The starting design is a nanobody that lies across the helices of a TetR family transcriptional regulator from Cupriavidus and reaches a loop near that target's N-terminus. All structures and binding effects described here come from computation rather than experiment.

Target sequence: MASPASNTATPSHRPPQRMTRRGEEKRALILSTAADMFLEHGYDGVSLDDIVKACGGSKTNVYSFFGGKDGLFVAVVERLCDRFLEKTEKGVDVSHCDAAQGLDKIAHSFLQSLLEERHLAFLRLIFAESRRFPALGKAWYTRGPAATCAYVAAFLGSQQAKGTRLSASPEVSARLFHGMVLASVLHRTLATGIRPDDSEIDALVRDAVAVIVPAIDAGAPSAVPRKR

Starting nanobody: QLQLQESGPGLVKPSETLSLTCTVSGGSILTLSPYWGWIRQPPGKGLEWIGDIFYGVRAYYNPSLENRVTISVDTSKNQFSLKLSSVTAADTAVYYCARARREGGYLVDFDVRGQGTLVTVSS

In silico complex, binder last:
């Protein structure tokens, strides 16, 4: 389902065979227009007529590019996930970080992206529609939390290969870290609209990092606590 | 700057598995939004997309090949790989590794590509 509805189509509709530049520009415009409209009005509040009127495309374009409104909605979710991941990545460079530094940067960048109003609106849309459209929820989970958790796991794996001690395996550590960073922020913010301030975020991230990479043992790699 | 280099055997016997590795240099394969993938060009024919993988999460495969193809990533070696099983003479081609760009599920282009390696399937 990741490609247009023509995934069952012949390979001739696949790269490196590309649609024209004009076609690509039109597809991108329909996607961006639909994303804004779905975020504002929900699925039922937007018709294909509304979308094509706003961006100058045609219903034929929507069917050929996306397989209809449902395919367009899934493509919008995939695009928004990719955009949010791109923003997150621009805010983080862990190439010269140790494990604690890298986790700190990753968590702050992730939370900064997550707490943007457009991202929160996106999450509300996903949770409002995912029961009705299971493919939508699956697409979001795959490209959102699963992707960010896998990124953390791969980072921790590379750090462990360099000798870093972790509280658990890279995969378990990543899952726990991801959950610790998300839980108190997401539940409160999505439910109440109340956002944590910077000092709350800093403390949360610091605590989560300390659980995953116990810095108190930095000069003595034994299991003996700091009271040593 | 990011560079991709294919490696692997240039000759594979029919019915065996074609196995190629792409080594990434000048940058890290560990990124949040990249699609790492493979394309090929059979003799006298156009380029054919084989598949690409969204890092650590999901692979996309050409439907004509999906039962025979696996793409995987090894971030510790800064590499990704292709395995194509049960090969025949029809799988003879120049194989390229590439970084793909997708937008809303649509594969837009390959913005970085290796130089390619010829793999011949022959007895």
């Amino acid at each position: 389902m990741a490609s247009p509805a023509s995934n069952t189509a012949t390979p001739s509709h696949r790269p490196p065979q590309r649609m024209t530049r004009r076609g690509e520009e039109k597809r991108a415009l329909i996607l961006s227009t639909a994303a804004d409209m779905f975020l504002e009005h929900g699925y039922d509040g937007v018709s294909l007529d509304d979308i094509v009127k706003a961006c100058g495309g045609s219903k034929t374009n929507v069917y050929s590019f996306f397989g209809g409104k449902d395919g367009l909605f899934v493509a919008v979710v995939e695009r928004l996930c990719d955009r949010f991941l791109e923003k997150t990545e621009k805010g983080v460079d862990v190439s010269h970080c140790d494990a604690a530094q890298g986790l700190d940067k990753i968590a702050h960048s992730f939370l900064q992206s997550l707490l943007e109003e457009r991202h929160l609106a996106f999450l509300r849309l996903i949770f409002a529609e995912s029961r009705r459209f299971p493919a939508l929820g699956k697409a979001w989970y795959t490209r959102g939390p699963a992707a960010t958790c896998a990124y953390v796991a791969a980072f921790l794996g590379s750090q462990q290969a360099k000798g870093t001690r972790l509280s658990a395996s890279p995969e378990v550590s990543a899952r726990l870290f991801h959950g610790m960073v998300l839980a108190s922020v997401l539940h409160r913010t999505l439910a109440t609209g109340i956002r944590p301030d910077d000092s709350e975020i800093d403390a949360l991230v610091r605590d989560a990092v300390a659980v995953i990479v116990p810095a108190i043992d930095a000069g003595a790699p034994s299991a003996v606590p700091r009271k040593r | 700057q990011l560079q991709l280099q294919e490696s692997g055997p240039g000759l594979v016997k029919p019915s065996e598995t074609l196995s190629l590795t792409c080594t990434v240099s000048g940058g890290s394969i560990l990124t949040l939004s990249p699609y790492w993938g493979w394309i090929r060009q059979p003799p006298g024919k156009g380029l054919e997309w084989i598949g690409d993988i969204f890092y650590g999460v999901r692979a996309y495969y050409n439907p004509s090949l999906e039962n025979r193809v696996t793409i995987s990533v090894d971030t510790s070696k800064n590499q990704f790989s292709l395995k194509l099983s049960s090969v025949t003479a029809a799988d003879t081609a120049v194989y390229y590794c590439a970084r793909a760009r997708r937008e809303g599920g649509y594969l837009v282009d390959f913005d970085v590509r290796g130089q390619g390696t010829l793999v011949t399937v022959s007895s």

Residues are numbered sequentially along each chain, not by an antibody scheme. The binder's CDR1 and CDR2 loops cover a helical surface that includes target L85, E89, A147, Y151 and A154. CDR3 runs past the target's charged R27, E78, R79 and R83 to meet P15, R18 and M19 in the loop. Each candidate is made from the best design so far, called the reference, and is compared with it.

The first candidate carries L32F in CDR1, and its predicted affinity is much lower. The leucine nestles among target L85, T88, E89, T148 and Y151, with its backbone hydrogen-bonded to E89. Phenylalanine leaves the binder without a reliable placement, which suggests that this enclosed site cannot take a larger, rigid ring. Leucine stays.

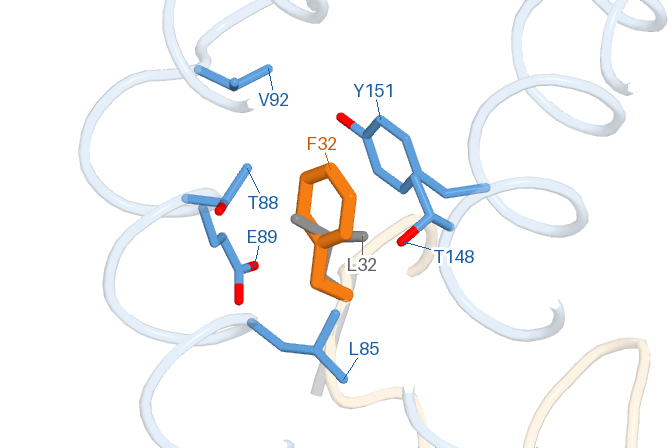
L32F among target L85, T88, E89, T148 and Y151, with the old side chain gray, the new one orange and target residues blue. Only one of the repeated predictions is pictured each time, with dashes for its possible hydrogen bonds; only those that persist from model to model count as bonds in the text.

G105N, in CDR3, is predicted to weaken binding greatly. The glycine makes a backbone hydrogen bond to target E78, whereas the asparagine candidate has no dependable bound arrangement. A side chain may crowd the close approach of this backbone, and the mutation is dropped.

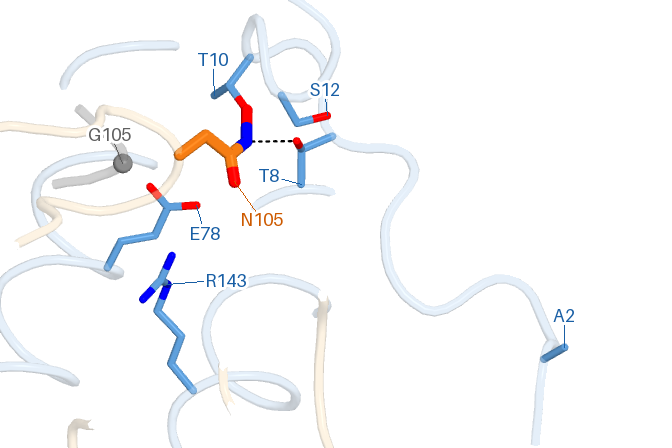
G105N shown with target residues including S12, E78 and R143.

With T31L in CDR1, predicted affinity decreases sharply. Threonine rests against target E89, and a bulkier, nonpolar leucine is plausibly a poor neighbor for that carboxylate. No trustworthy pose emerges to check this idea, and the starting design remains the reference.

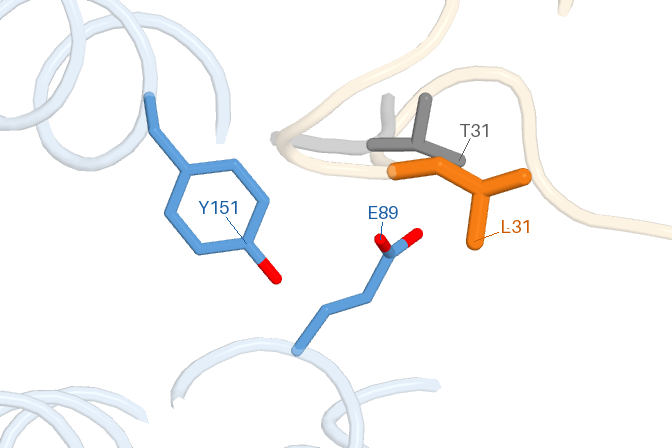
T31L beside target E89 and Y151.

The adjacent mutation L30N is predicted to strengthen binding. Leucine lies against target Y151, A154 and F155. Asparagine gives up F155, still touches Y151 and A154, and adds a hydrogen bond to the Y151 backbone. The binder shifts, and its F110 leaves target P15. The amide's directional bond appears to outweigh the lost nonpolar contact. This candidate becomes the reference.

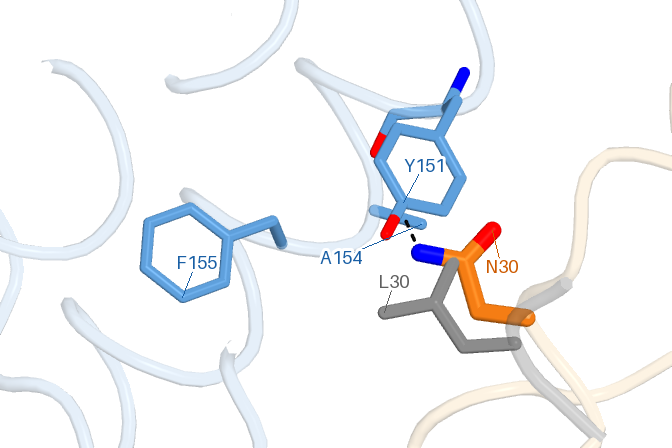
L30N with target Y151, A154 and F155.

For G104V in CDR3, predicted binding is greatly reduced. The glycine backbone hydrogen-bonds to target R27, but with valine the complex cannot be modelled with confidence. Valine branches close to the main chain and may forbid a bend that glycine allows. Glycine is retained.

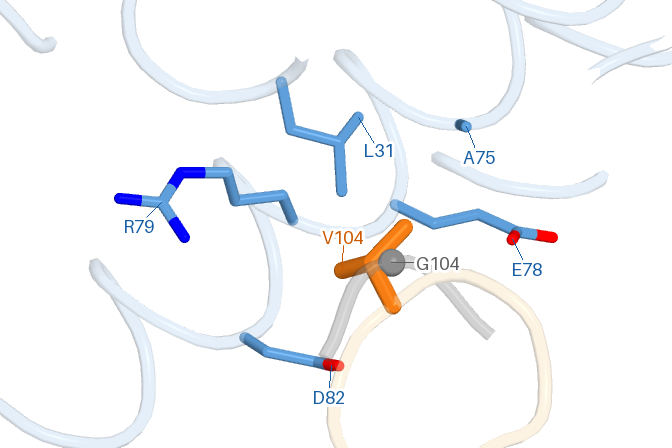
G104V with target L31, A75, E78, R79 and D82.

Farther along CDR3, F110S gives a much lower predicted affinity. In the reference, the phenylalanine now leans on target H13. Serine is too small to reproduce that broad contact, a likely reason why no convincing pose is found. The reference stands.

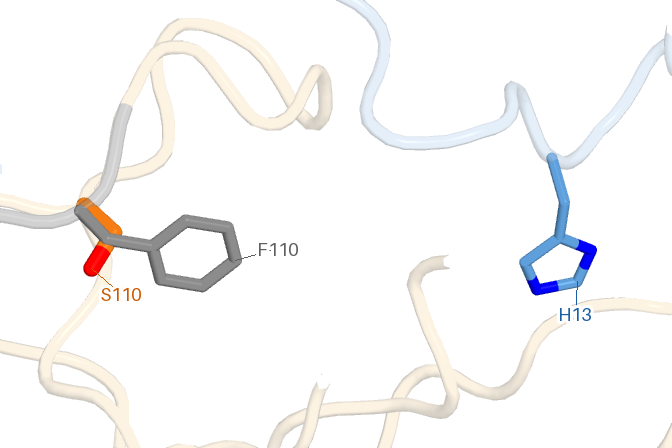
F110S next to target H13.

Predicted affinity increases with E103D in CDR3. The glutamate of the reference forms a salt bridge with target R83 and a backbone hydrogen bond with R27. Aspartate keeps the backbone bond and pairs with R79 instead, as the binder adjusts its position. The charge is the same, so the shorter reach probably fits this cluster of arginines better. The new reference carries both L30N and E103D.

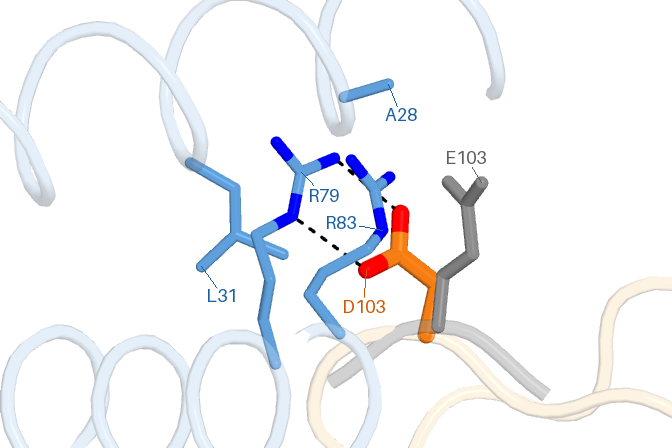
E103D with target A28, L31, R79 and R83.

Y55L in CDR2 leaves predicted binding essentially unchanged. Tyrosine sits against target A150, while leucine only grazes A147 and A150. Elsewhere, binder L107 gains a backbone hydrogen bond to target R18. Either the ring contributes little or the new bond offsets its loss. The mutation is not carried forward.

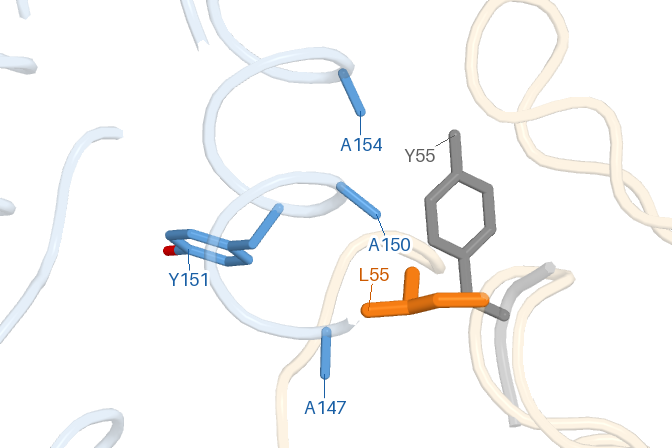
Y55L with target A147, A150, Y151 and A154.

When CDR3 takes G105S, predicted affinity decreases steeply. Serine preserves the backbone bond to target E78, but the binder moves, and its D103 and G104 both lose their backbone bonds to target R27. A new salt bridge from D103 to R27 evidently does not compensate. Together with the asparagine result, this suggests that even a small side chain disturbs the seating of the loop. G105 stays.

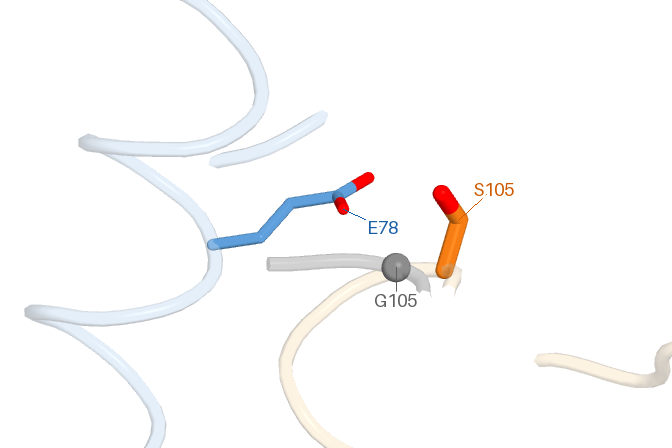
G105S beside target E78.

The candidate with V108L in CDR3 has about the same predicted affinity as the reference. Valine makes only glancing contact with target P15 and R18, and leucine is similarly loose against R18 and E24. Neither seems to add much to the interface, and valine is kept.

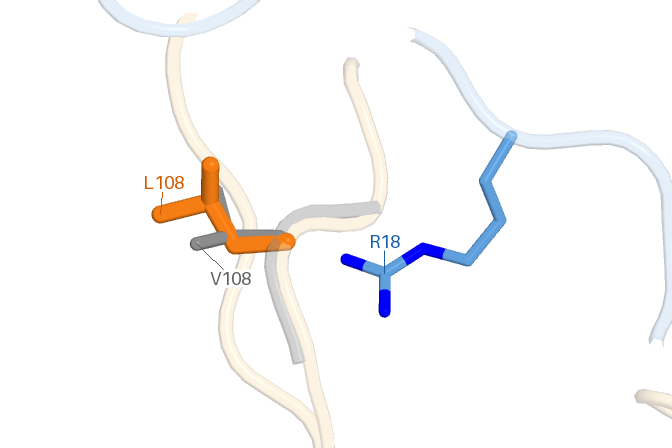
V108L near target R18.

N30F in CDR1 is predicted to weaken binding severely. Phenylalanine still meets target A154, but loses both the packing and the hydrogen bond that asparagine makes with Y151. Binder V57 also parts from target A147. Since both leucine and phenylalanine trail asparagine, the site appears to reward a compact polar group over hydrophobic bulk. Asparagine remains.

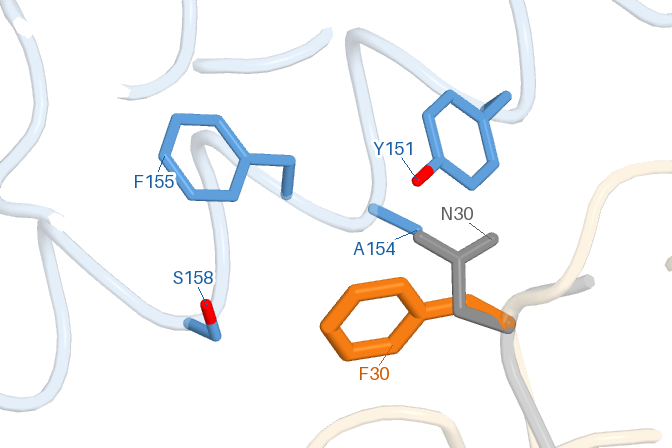
N30F with target Y151, A154, F155 and S158.

Predicted binding is reduced by D109L in CDR3. Aspartate and leucine each merely brush target H13 and P15, so the contacts do not explain the difference. The mutation is set aside.

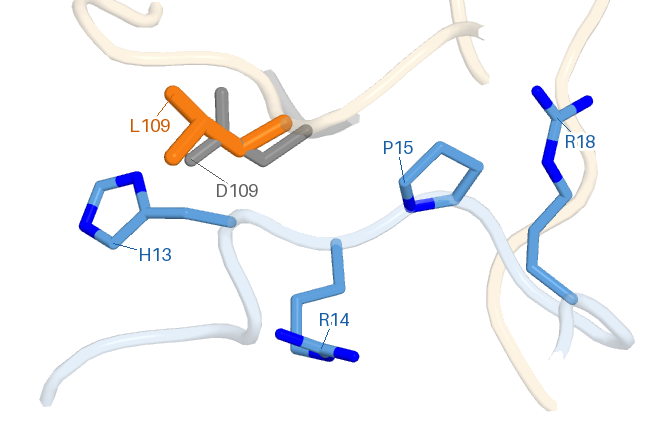
D109L with target H13, R14, P15 and R18.

With V108T in CDR3, predicted binding is effectively unchanged. Threonine resembles valine in shape and skims target P15, though no longer R18. Binder Y55 gains packing against target Y151 and a hydrogen bond to its backbone, while binder V57 loses target A147. These changes may cancel, and the reference keeps its valine.

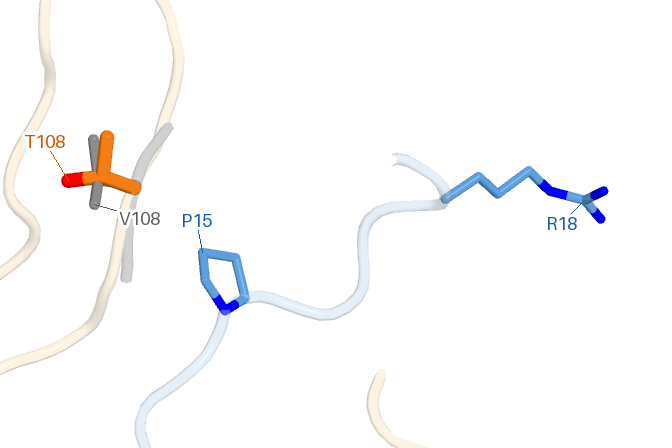
V108T near target P15 and R18.

Y35K in CDR1 lowers predicted affinity. Tyrosine hydrogen-bonds to target R143. Lysine forms a salt bridge with target D82, but also brings its positive charge close to R143, and the pose changes. Repulsion and the lost hydrogen bond probably cost more than the new ion pair returns, so tyrosine is retained.

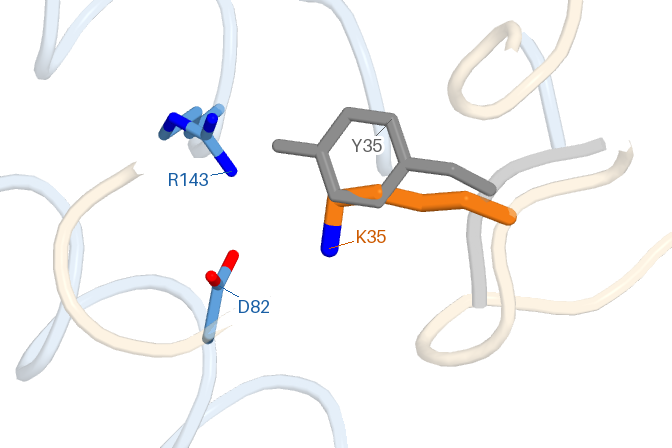
Y35K with target D82 and R143.

Predicted affinity holds about level with S33T in CDR1. Serine contacts target E86 and hydrogen-bonds to E89 through both backbone and side chain. Threonine keeps the E86 contact and the side-chain bond and reaches target L85, but lacks the backbone bond. Binder F54 and V57 also lose target L85 and A147, respectively. The exchange looks even and is not adopted.

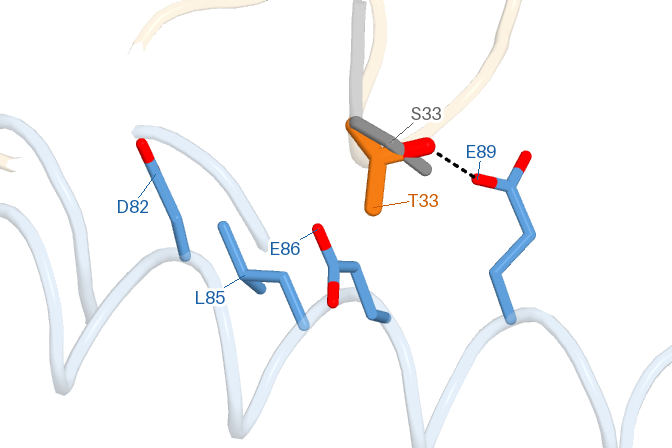
S33T with target D82, L85, E86 and E89.

F110G in CDR3 greatly reduces predicted binding. In the current reference, phenylalanine lies against target H13 and P15, and its main chain hydrogen-bonds to that of H13. Glycine holds no lasting contact, and the binder shifts. New contacts form, including binder R58 with target T142, but hydrogen bonds from binder S33 to target E89 and from binder Y106 to target E24 are lost. As the serine candidate also suggests, the ring seems to anchor this end of CDR3, and it stays.

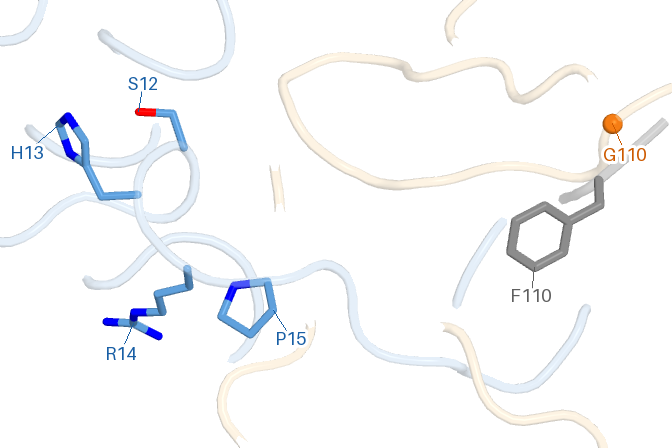
F110G with target S12, H13, R14 and P15.

For V108W in CDR3, predicted affinity is far lower. Where valine scarcely reaches target P15 and R18, tryptophan presses against E24 and the binder is displaced. Because leucine and threonine are tolerated here, the size of the indole ring is the likely cause. The candidate is discarded.

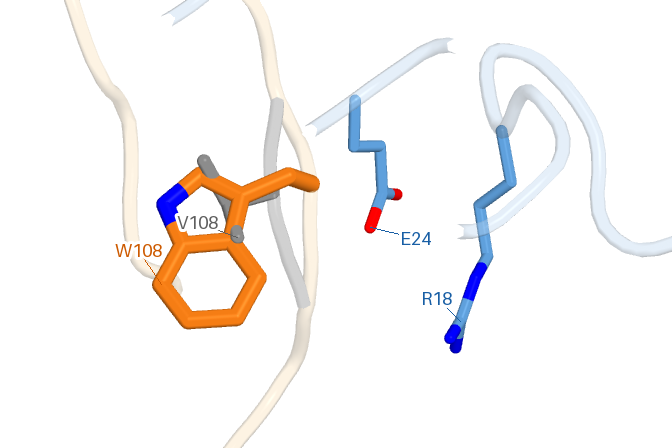
V108W with target R18 and E24.

The best design overall carries L30N and E103D. Its predicted affinity is much higher than that of the starting design, although the interface is modelled with only moderate confidence.

Final nanobody: QLQLQESGPGLVKPSETLSLTCTVSGGSINTLSPYWGWIRQPPGKGLEWIGDIFYGVRAYYNPSLENRVTISVDTSKNQFSLKLSSVTAADTAVYYCARARRDGGYLVDFDVRGQGTLVTVSS

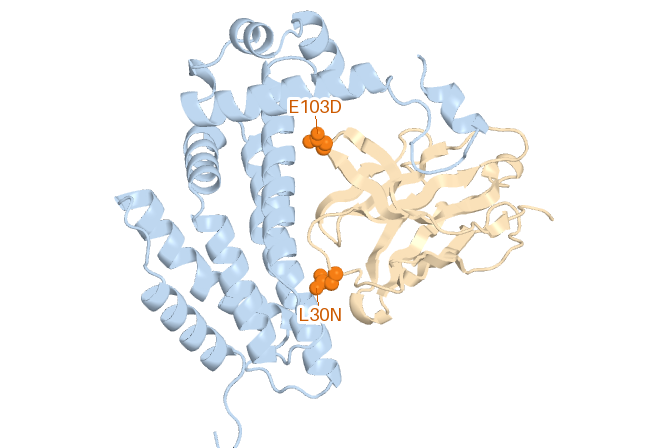
The whole final complex, with the target pale blue, the binder pale orange and the side chains introduced by L30N and E103D as orange spheres.

On this target, the predictions favor compact side chains that meet specific polar partners: asparagine at binder position 30 for the backbone of target Y151, and aspartate at 103 for target R79. In CDR1 they also favor threonine at 31, leucine in the enclosed site at 32, a small hydroxyl side chain at 33 for target E89, and tyrosine at 35 beside target R143. CDR3 fares best with glycines at 104 and 105, whose backbones bond to target R27 and E78, and with phenylalanine at 110 against target H13 and P15. Binder F54, V57, R58 and Y106 also line the interface, but no candidate tests them.

Position 55 accepts leucine, and 108 accepts leucine or threonine, without predicted gain. The changes to avoid are added hydrophobic bulk at 30 to 32, side chains at 104 or 105, a positive charge at 35, tryptophan at 108, leucine in place of the aspartate at 109, and loss of the ring at 110.